# Editing a nanobody against a cAMP-binding domain

The target was a cAMP-binding domain from Bacteroidota, belonging to CRP or to a regulatory subunit of cAMP-dependent protein kinases. The binder was a 120-residue nanobody. All structures and outcomes here were computed, and none was tested experimentally.

Target sequence: MIEIIQKALNVYSPVSLQTAETLAGTAEVRVLNCEDFLEQEQQTIKSEFIVLEGIVRGYILNTEGEDVTVNFYVTGNAVTPAIMRGINNKSVYNVQVISDKASVLVFNNTRMEELMPYSADLQQFGNIVLMMDSMRRMEKEVLLLKENAKGKLDWFRKIYPGLENEIQHYYIASYLGITPTSLSRIRANS

Starting design: QLQLVESGGGLVQPGGSLRLSCEASGFSVIRYAMGWYRQAPGKQRELVAYILPFALTDYADSVKGRFTISRDNAKNTVYLQMNSLRPEDTAIYYCAKLLLLGEDPEADYWGKGTPVTVSS

Predicted starting complex, target first:
């Protein structure tokens, strides 16, 4: 387990084996099935997550009760950090597995916060995760305002290679803010 | 629909080499732990080698130094390079998509297998 933790964190920033060993004492691997939740909207935030295997999405319900996909998290991705996914320590997102199964590394949020001041590499890891999450959010915001449906799909294929063939297309259409009909048409012409 | 198709098995002399291939469809091999198992006649299926997300690999003691697992993400294919083959390596070799359970991986989905025979 220690090596898989170090390798997962190293996707973002170099972490020593000593830091990974310390984190292993505060972490577990959770196995989930399709449609299982890591966290639901309005629940108290207690954990941070890194996807070890599989595909996870974040979604919200709009004012009409419709499911709107806001993020995907694939193998190697940290789920949006707690500080960025909550209001008053309550989650604004539903965090749901959409692959057949997923293995997720789960860290106790309080324990992570206790370790952070004493570990420079863990601090740097946290900073890089926040920066990359924020940059992806900004890219999507600009994409949604600037690009037509073809440009949106081109961007999706670049940042999530192969994902299009692994998940239901209505998740992709929802994520890109286009209709399933538009997505189907563009895919047919590609 | 998930599919794993093994190939590359056959008859080989002791000391020879063989490369097994496993082409996956319905998922990307880069996202999941992948492994090779083998089953000799009358024996239980045993894990031979696996490759985790982030390129961590491990091997059964009986094959360390002789076998190498790898993958080609562009071809969505996992390989097992088998060198210095011995008669006791004779088995049906199965590709598997694995599930990480914290300690040891477990097979989630199996291929149909490819036979390997090491004999003169």
């Amino acid at each position: 387990m220690i090596e898989i933790i170090q390798k997962a964190l190293n996707v973002y920033s170099p972490v020593s084996l000593q830091t990974a060993e310390t984190l292993a004492g505060t972490a577990e691997v959770r196995v989930l099935n399709c449609e299982d939740f890591l966290e639901q909207e309005q629940q108290t935030i207690k954990s941070e997550f890194i996807v070890l295997e599989g595909i996870v999405r974040g979604y919200i319900l709009n004012t009409e009760g419709e499911d709107v996909t806001v993020n995907f998290y694939v193998t190697g991705n940290a789920v949006t950090p707690a500080i960025m996914r909550g209001i008053n320590n309550k989650s604004v997102y539903n965090v749901q597995v959409i692959s057949d199964k997923a293995s997720v590394l789960v860290f106790n949020n309080t324990r992570m916060e206790e370790l952070m001041p004493y570990s420079a590499d863990l601090q740097q890891f946290g900073n890089i995760v926040l920066m990359m999450d924020s940059m992806r959010r900004m890219e999507k915001e600009v994409l949604l305002l600037k690009e037509n449906a073809k440009g949106k799909l081109d961007w999706f294929r670049k940042i999530y290679p192969g994902l299009e063939n692994e998940i239901q297309h209505y998740y992709i259409a929802s994520y890109l803010g286009i209709t399933p009909t538009s997505l189907s048409r563009i895919r047919a012409n590609s | 629909q998930l599919q794993l198709v093994e190939s590359g098995g056959g008859l080989v002399q002791p000391g020879g080499s063989l490369r097994l291939s496993c082409e996956a469809s319905g998922f990307s091999v880069i996202r999941y732990a992948m492994g090779w198992y083998r089953q000799a006649p009358g024996k239980q299926r045993e894990l031979v080698a696996y490759i985790l997300p982030f390129a961590l690999t491990d091997y059964a003691d009986s094959v360390k130094g002789r076998f190498t697992i790898s993958r080609d993400n562009a071809k969505n294919t996992v390989y097992l390079q088998m060198n210095s083959l011995r008669p006791e390596d004779t088995a049906i070799y199965y590709c598997a998509k694995l599930l990480l359970l914290g300690e040891d991986p477990e097979a989630d989905y199996w291929g149909k297998g490819t036979p390997v025979t090491v004999s003169s």

Numbering runs sequentially along each chain, not by an antibody scheme, and residues are the binder's unless labelled as the target's.

The starting design used all three binding loops. In CDR1, Arg31 lay against target Ile55, Val74 and Thr75 and formed a salt bridge with target Glu166. In CDR2, Phe54 and Leu56 rested on the target's N-terminal helix. In CDR3, Leu99 and Leu101 met target Val31 on a strand. The backbones of Ala33 and Leu100 both hydrogen-bonded to target Glu53. This design was the first baseline, the running best against which each mutant was compared.

1. The first edit was glycine 102 to tyrosine, in CDR3, where the glycine had only grazed target Met1 and Val29. The mutant was predicted to bind far worse, and the model could not place it reliably. A rigid aromatic ring may not have fitted beside the target's strand.

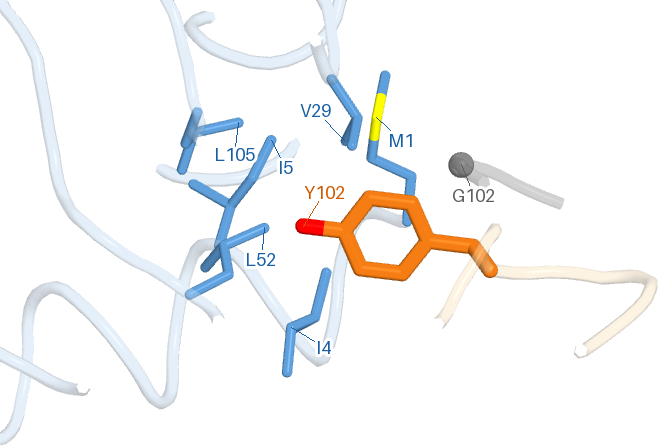
Glycine 102 to tyrosine, overlaid on the baseline pose, with the old residue gray, the new one orange, and target residues including Met1 and Val29 blue. Here and below, any dashes link polar atoms that lie close in one sampled model; the text counts only contacts that most of the models share.

2. Leucine 99 to glutamine altered a CDR3 side chain that lay against target Val31 and Lys101. The predicted effect was strongly negative. No dependable pose emerged, suggesting that a polar amide was a poor substitute for leucine against the valine and the lysine's hydrocarbon stem.

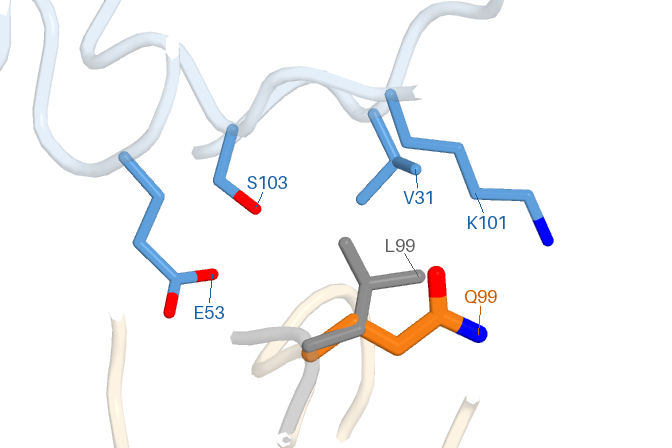
Leucine 99 to glutamine, overlaid near target Val31 and Lys101.

3. Leucine 101 to threonine changed the other CDR3 residue resting on target Val31. This mutant scored above the baseline and replaced it. Thr101 only brushed target Val29 and Val31, and Phe54 lost contact with target Ile4, so the contacts did not explain the gain. The smaller, beta-branched residue may have suited the loop's shape.

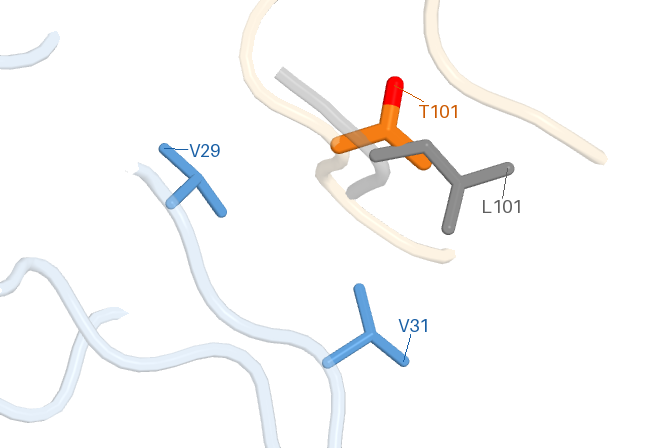
Leucine 101 to threonine, beside target Val29 and Val31.

4. Arginine 31 to asparagine came with leucine 56 to isoleucine and glycine 102 to arginine. Besides its packing and salt bridge, Arg31 had hydrogen-bonded to target Thr75 and Pro161; the other two made only glancing contacts. The combination was computed to be very unfavorable, and its placement was uncertain. Short, neutral asparagine probably could not maintain arginine's network, though no edit was isolated.

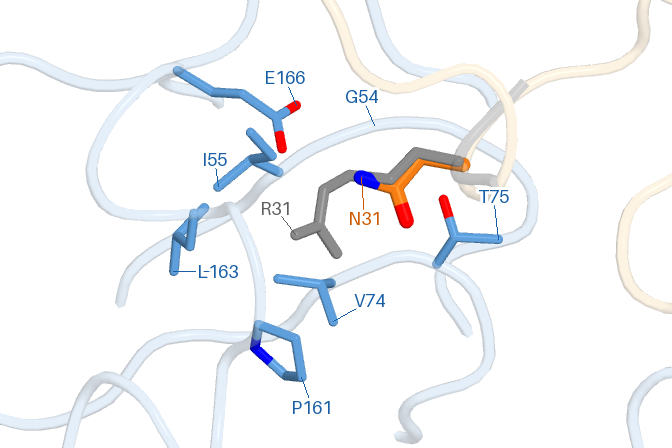
Arginine 31 to asparagine, overlaid near target Thr75, Pro161 and Glu166.

5. This mutant combined arginine 31 to lysine, tyrosine 32 to glutamine and leucine 52 to methionine. Next to the Arg31 network, Tyr32 had covered target Glu53 and Gly54, while Leu52 in CDR2 skimmed target Ile4. By the model, binding became much less likely, with no trustworthy pose. Lysine kept the charge but lacked arginine's flat, hydrogen-bonding guanidinium group, one of several possible causes.

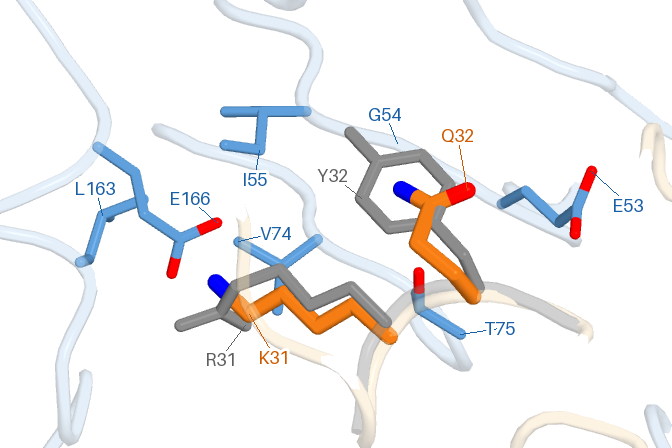
Arginine 31 to lysine and tyrosine 32 to glutamine, overlaid near target Glu53, Gly54 and Glu166.

6. Phenylalanine 54 to isoleucine and leucine 56 to isoleucine accompanied threonine 101 to leucine. Phe54 had touched target Lys7, Ala8, Val11, Leu52 and Gly76, whereas the other two hardly reached the target. The mutant scored far below the baseline and could not be positioned with confidence. Undoing the favorable edit at 101 probably contributed.

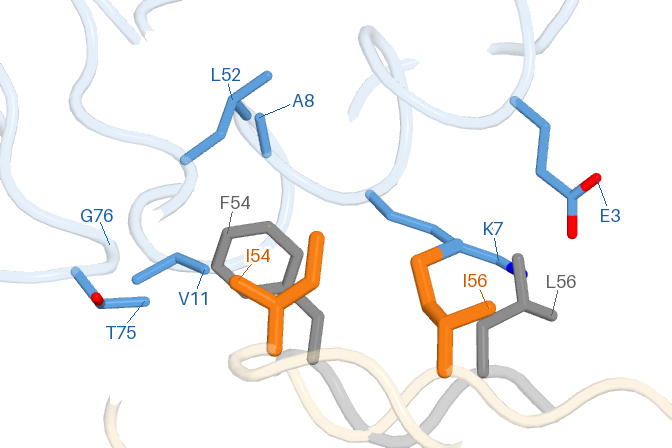
Phenylalanine 54 and leucine 56 each changed to isoleucine, near target Glu3, Lys7 and Leu52.

7. Serine 28 to arginine, in CDR1, was paired with leucine 100 to asparagine. Ser28 had hydrogen-bonded to target Glu166, and Leu100 had leaned on target Glu53 while its backbone bonded to target Glu53 and Ser103. Predicted binding was far worse, leaving no reliable contacts to inspect. Losing either the small hydroxyl or the central hydrophobic side chain could have been responsible.

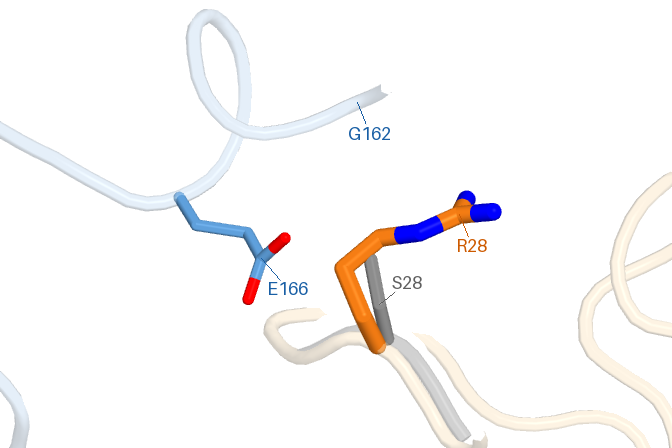
Serine 28 to arginine, overlaid near target Gly162 and Glu166.

8. Serine 28 to arginine next appeared with glycine 102 to phenylalanine, replacing a hydrogen-bond partner of target Glu166 and a loose neighbor of target Met1 and Val29. The computed effect was strongly unfavorable, and the pose was unresolved. This fitted a poor tolerance for rings at 102, for arginine at 28, or for both.

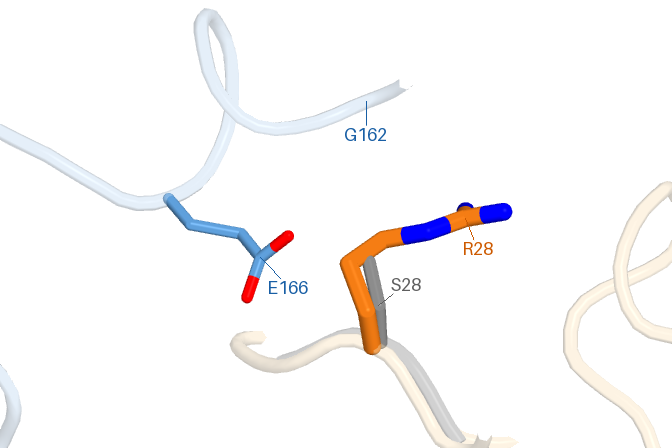
Serine 28 to arginine on the baseline pose, with target Gly162 and Glu166.

9. Tyrosine 32 to threonine and leucine 52 to tyrosine removed a ring lying on target Glu53 and Gly54 and added one near target Ile4. The model rated this mutant much less likely to bind and found no convincing placement. Lost packing at 32 and crowding at 52 were both plausible.

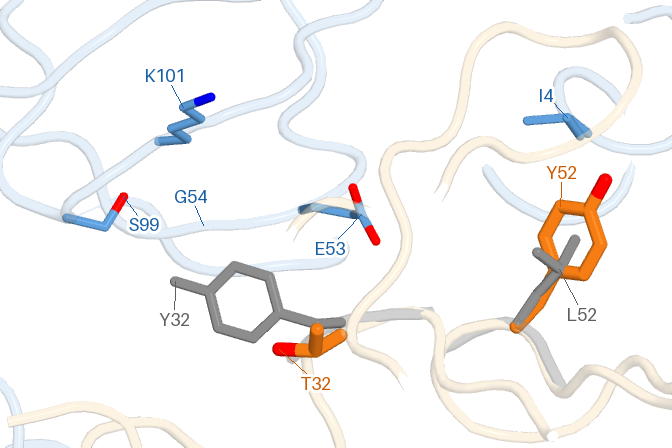
Leucine 52 to tyrosine and tyrosine 32 to threonine, overlaid near target Ile4, Glu53 and Gly54.

10. Proline 53 to alanine, in CDR2, came with glycine 102 to glutamine. The proline had rested on target Thr75, and the glycine had scarcely met target Met1 and Val29. The predicted effect was positive, and both edits entered the baseline. Gln102 lay against target Glu28 and hydrogen-bonded to the backbone of target Val29, while packing on target Thr75 loosened. A flexible amide may have suited this strand better than a ring, although alanine could have shared the credit.

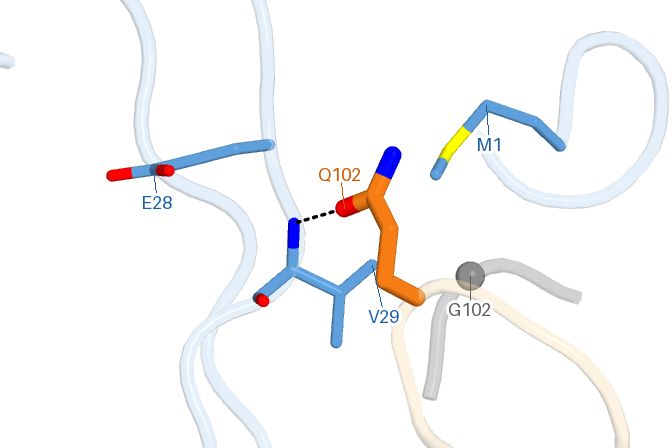
Glycine 102 to glutamine, beside target Met1, Glu28 and Val29.

11. Threonine 101 to leucine was combined with aspartate 108 to glutamate, both in CDR3. Thr101 now sat against target Val31, and Asp108 formed a salt bridge with target Lys101, close to target Asp100. The mutant scored far below the baseline, without a credible pose. Beyond the reversal at 101, a longer acid may have upset the balance between attraction and like-charge repulsion.

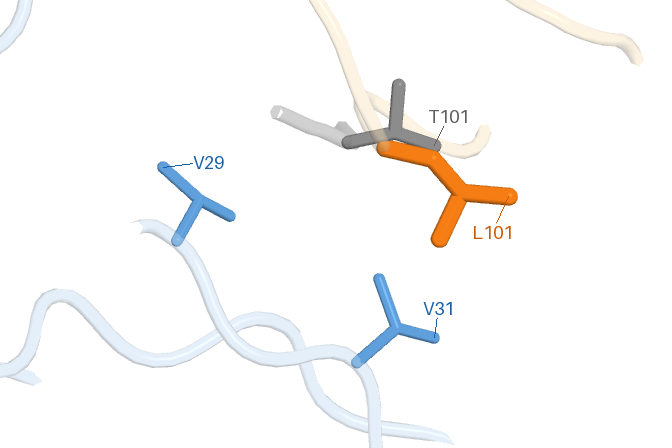
Threonine 101 to leucine, overlaid near target Val29 and Val31.

12. Phenylalanine 54 to isoleucine and threonine 101 to leucine replaced the ring spanning target Lys7, Val11 and Leu52 and the threonine on target Val31. The pair was predicted to bind worse. Ile54 touched target Ile4, Lys7 and Leu52, while Leu101 only skimmed target Val29 and Val31. Given mutant 3, the leucine alone might have accounted for the decline.

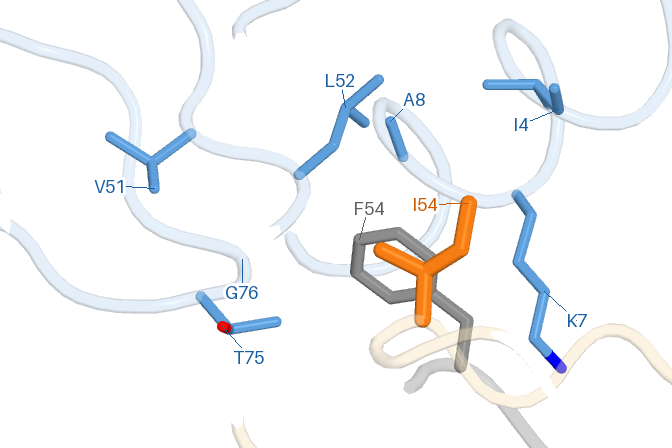
Phenylalanine 54 to isoleucine, among target Ile4, Lys7 and Leu52.

13. Leucine 56 to isoleucine joined threonine 101 to leucine; the old residues had touched target Glu3 and Val31, respectively. The result was computed to be very unfavorable. Ile56 reached target Glu3, Ile4 and Lys7, and Leu101 again made only faint contact. Leucine at 101 was a likely contributor, but the contacts did not explain the size of the drop.

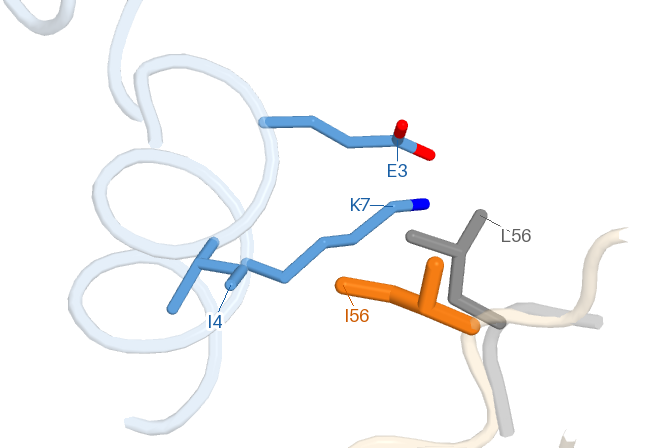
Leucine 56 to isoleucine, beside target Glu3, Ile4 and Lys7.

14. The edits here were alanine 33 to threonine, phenylalanine 54 to isoleucine and aspartate 104 to glycine. Ala33 had bonded to target Glu53 through its backbone, Phe54 had lain between the target's helix and target Leu52, and Asp104 in CDR3 had no lasting contact. The mutant was predicted to bind better and became the baseline. Thr33 added a side-chain hydrogen bond to target Glu53, Ile54 met target Ile4, Lys7 and Leu52, and Arg31 gained a backbone bond to target Gly54, although Asp108 lost its salt bridge. Pairing a hydroxyl with the target's carboxylate plausibly helped, but that edit was never tested alone.

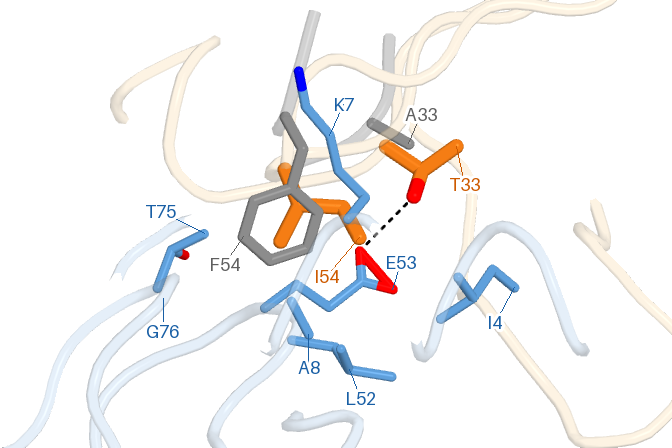
Phenylalanine 54 to isoleucine and alanine 33 to threonine, with target Ile4, Lys7, Leu52 and Glu53.

15. Alanine 53 to tryptophan came with glutamine 102 to glycine. Ala53 had nestled against target Glu53 and Thr75, and Gln102 had engaged target Glu28 and Val29. The predicted effect was strongly negative. Trp53 found new partners, including target Val11 and Leu52, but Ile54 lost target Ile4 and Leu52, and the hydrogen bond at 102 vanished. The large ring may have displaced its neighbor, compounding the loss of glutamine.

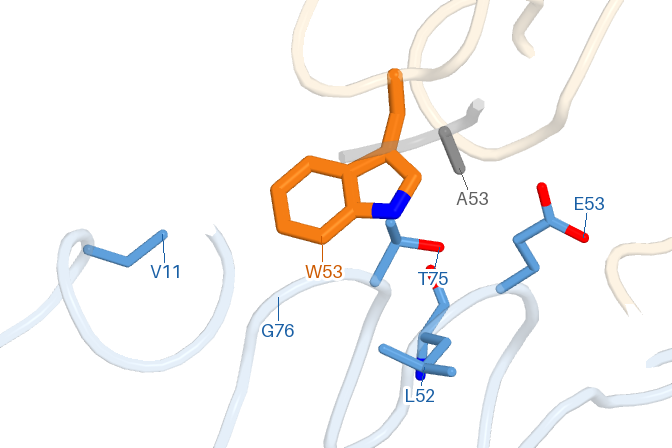
Alanine 53 to tryptophan, among target Val11, Leu52 and Thr75.

16. This mutant carried alanine 53 to proline, alanine 55 to aspartate and glutamine 102 to glutamate. Ala53 had touched target Glu53 and Thr75, Ala55 had grazed target Lys7, and Gln102 had met target Glu28 and Val29. It scored below the baseline. Positions 53 and 102 kept their partners, while Asp55 made no stable contact. Placing a negative charge beside target Glu28 was one possible cost.

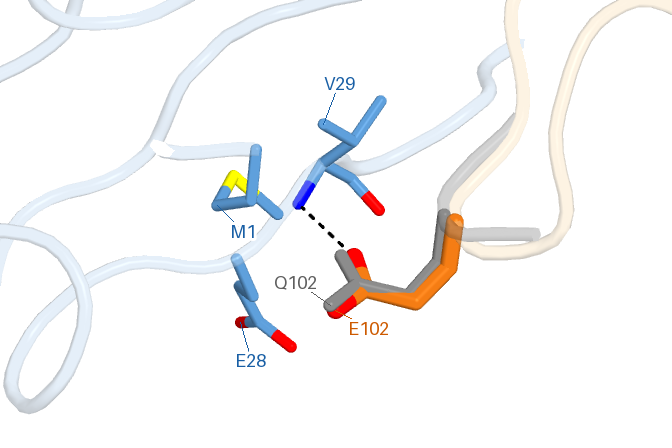
Glutamine 102 to glutamate, beside target Met1, Glu28 and Val29.

17. Leucine 56 to arginine changed a side chain lying across target Glu3, Ile4 and Lys7. The edit was computed to be unfavorable. Arg56 kept only target Lys7 and formed no salt bridge with target Glu3, while Ala53 lost its packing. This part of the helix seemed to prefer a compact nonpolar partner.

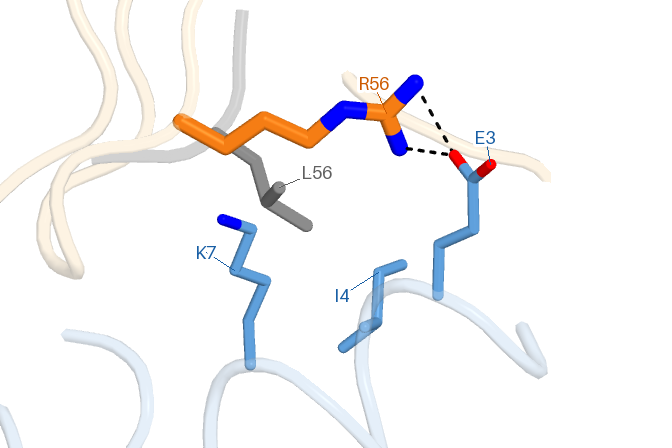
Leucine 56 to arginine, beside target Glu3, Ile4 and Lys7.

18. Leucine 56 to isoleucine was paired with proline 105 to valine. Leu56 had covered target Glu3, Ile4 and Lys7, and Pro105 in CDR3 had no persistent partner on the target. By the model, this mutant was more likely to bind, and both edits were kept. Ile56 touched the same residues and Val105 made no steady contact, so the contacts left the gain unexplained. A subtler fit or a change in loop flexibility was possible.

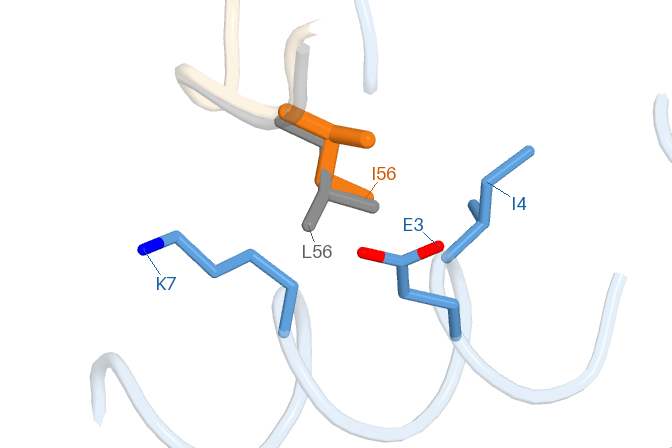
Leucine 56 to isoleucine, with target Glu3, Ile4 and Lys7.

Mutant 18 was the best design overall, predicted to bind far better than the start and modelled with a confident interface. It carried Thr33, Ala53, Ile54, Ile56, Thr101, Gln102, Gly104 and Val105.

Final design: QLQLVESGGGLVQPGGSLRLSCEASGFSVIRYTMGWYRQAPGKQRELVAYILAIAITDYADSVKGRFTISRDNAKNTVYLQMNSLRPEDTAIYYCAKLLLTQEGVEADYWGKGTPVTVSS

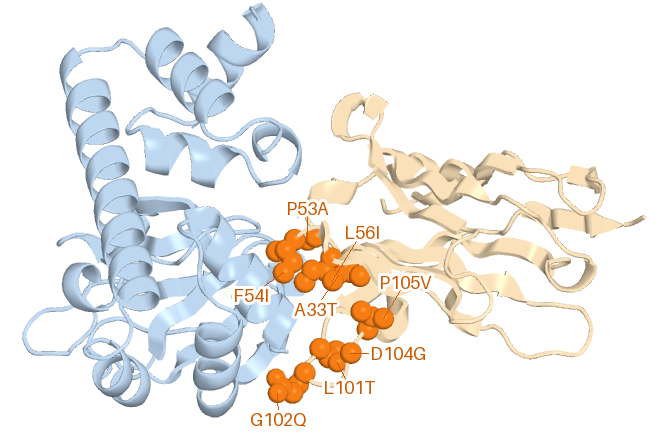
The final complex, with the target pale blue, the binder pale orange, and side chains that differ from the start as orange spheres.

The predictions favored a binder with polar anchors and moderately sized hydrophobic side chains. Arg31 reached target Glu166 and nearby backbone groups, Tyr32 covered target Gly54, and the Thr33 hydroxyl and Leu100 backbone bonded to target Glu53. Aliphatic residues at 54 and 56 lined the target's helix, with a small residue beside them at 53. Along the strand bearing target Glu28 to Val31, the favored set was leucine at 99, threonine at 101 and a neutral amide at 102. Of the retained edits, only threonine at 101 was tested alone; the rest were supported as combinations.

Single edits argued against glutamine at 99, leucine at 101, tyrosine at 102 and arginine at 56. Less directly, the predictions discouraged replacing Ser28, Arg31, Tyr32 or Leu100, putting large rings at 52 or 53, and setting an acid beside target Glu28.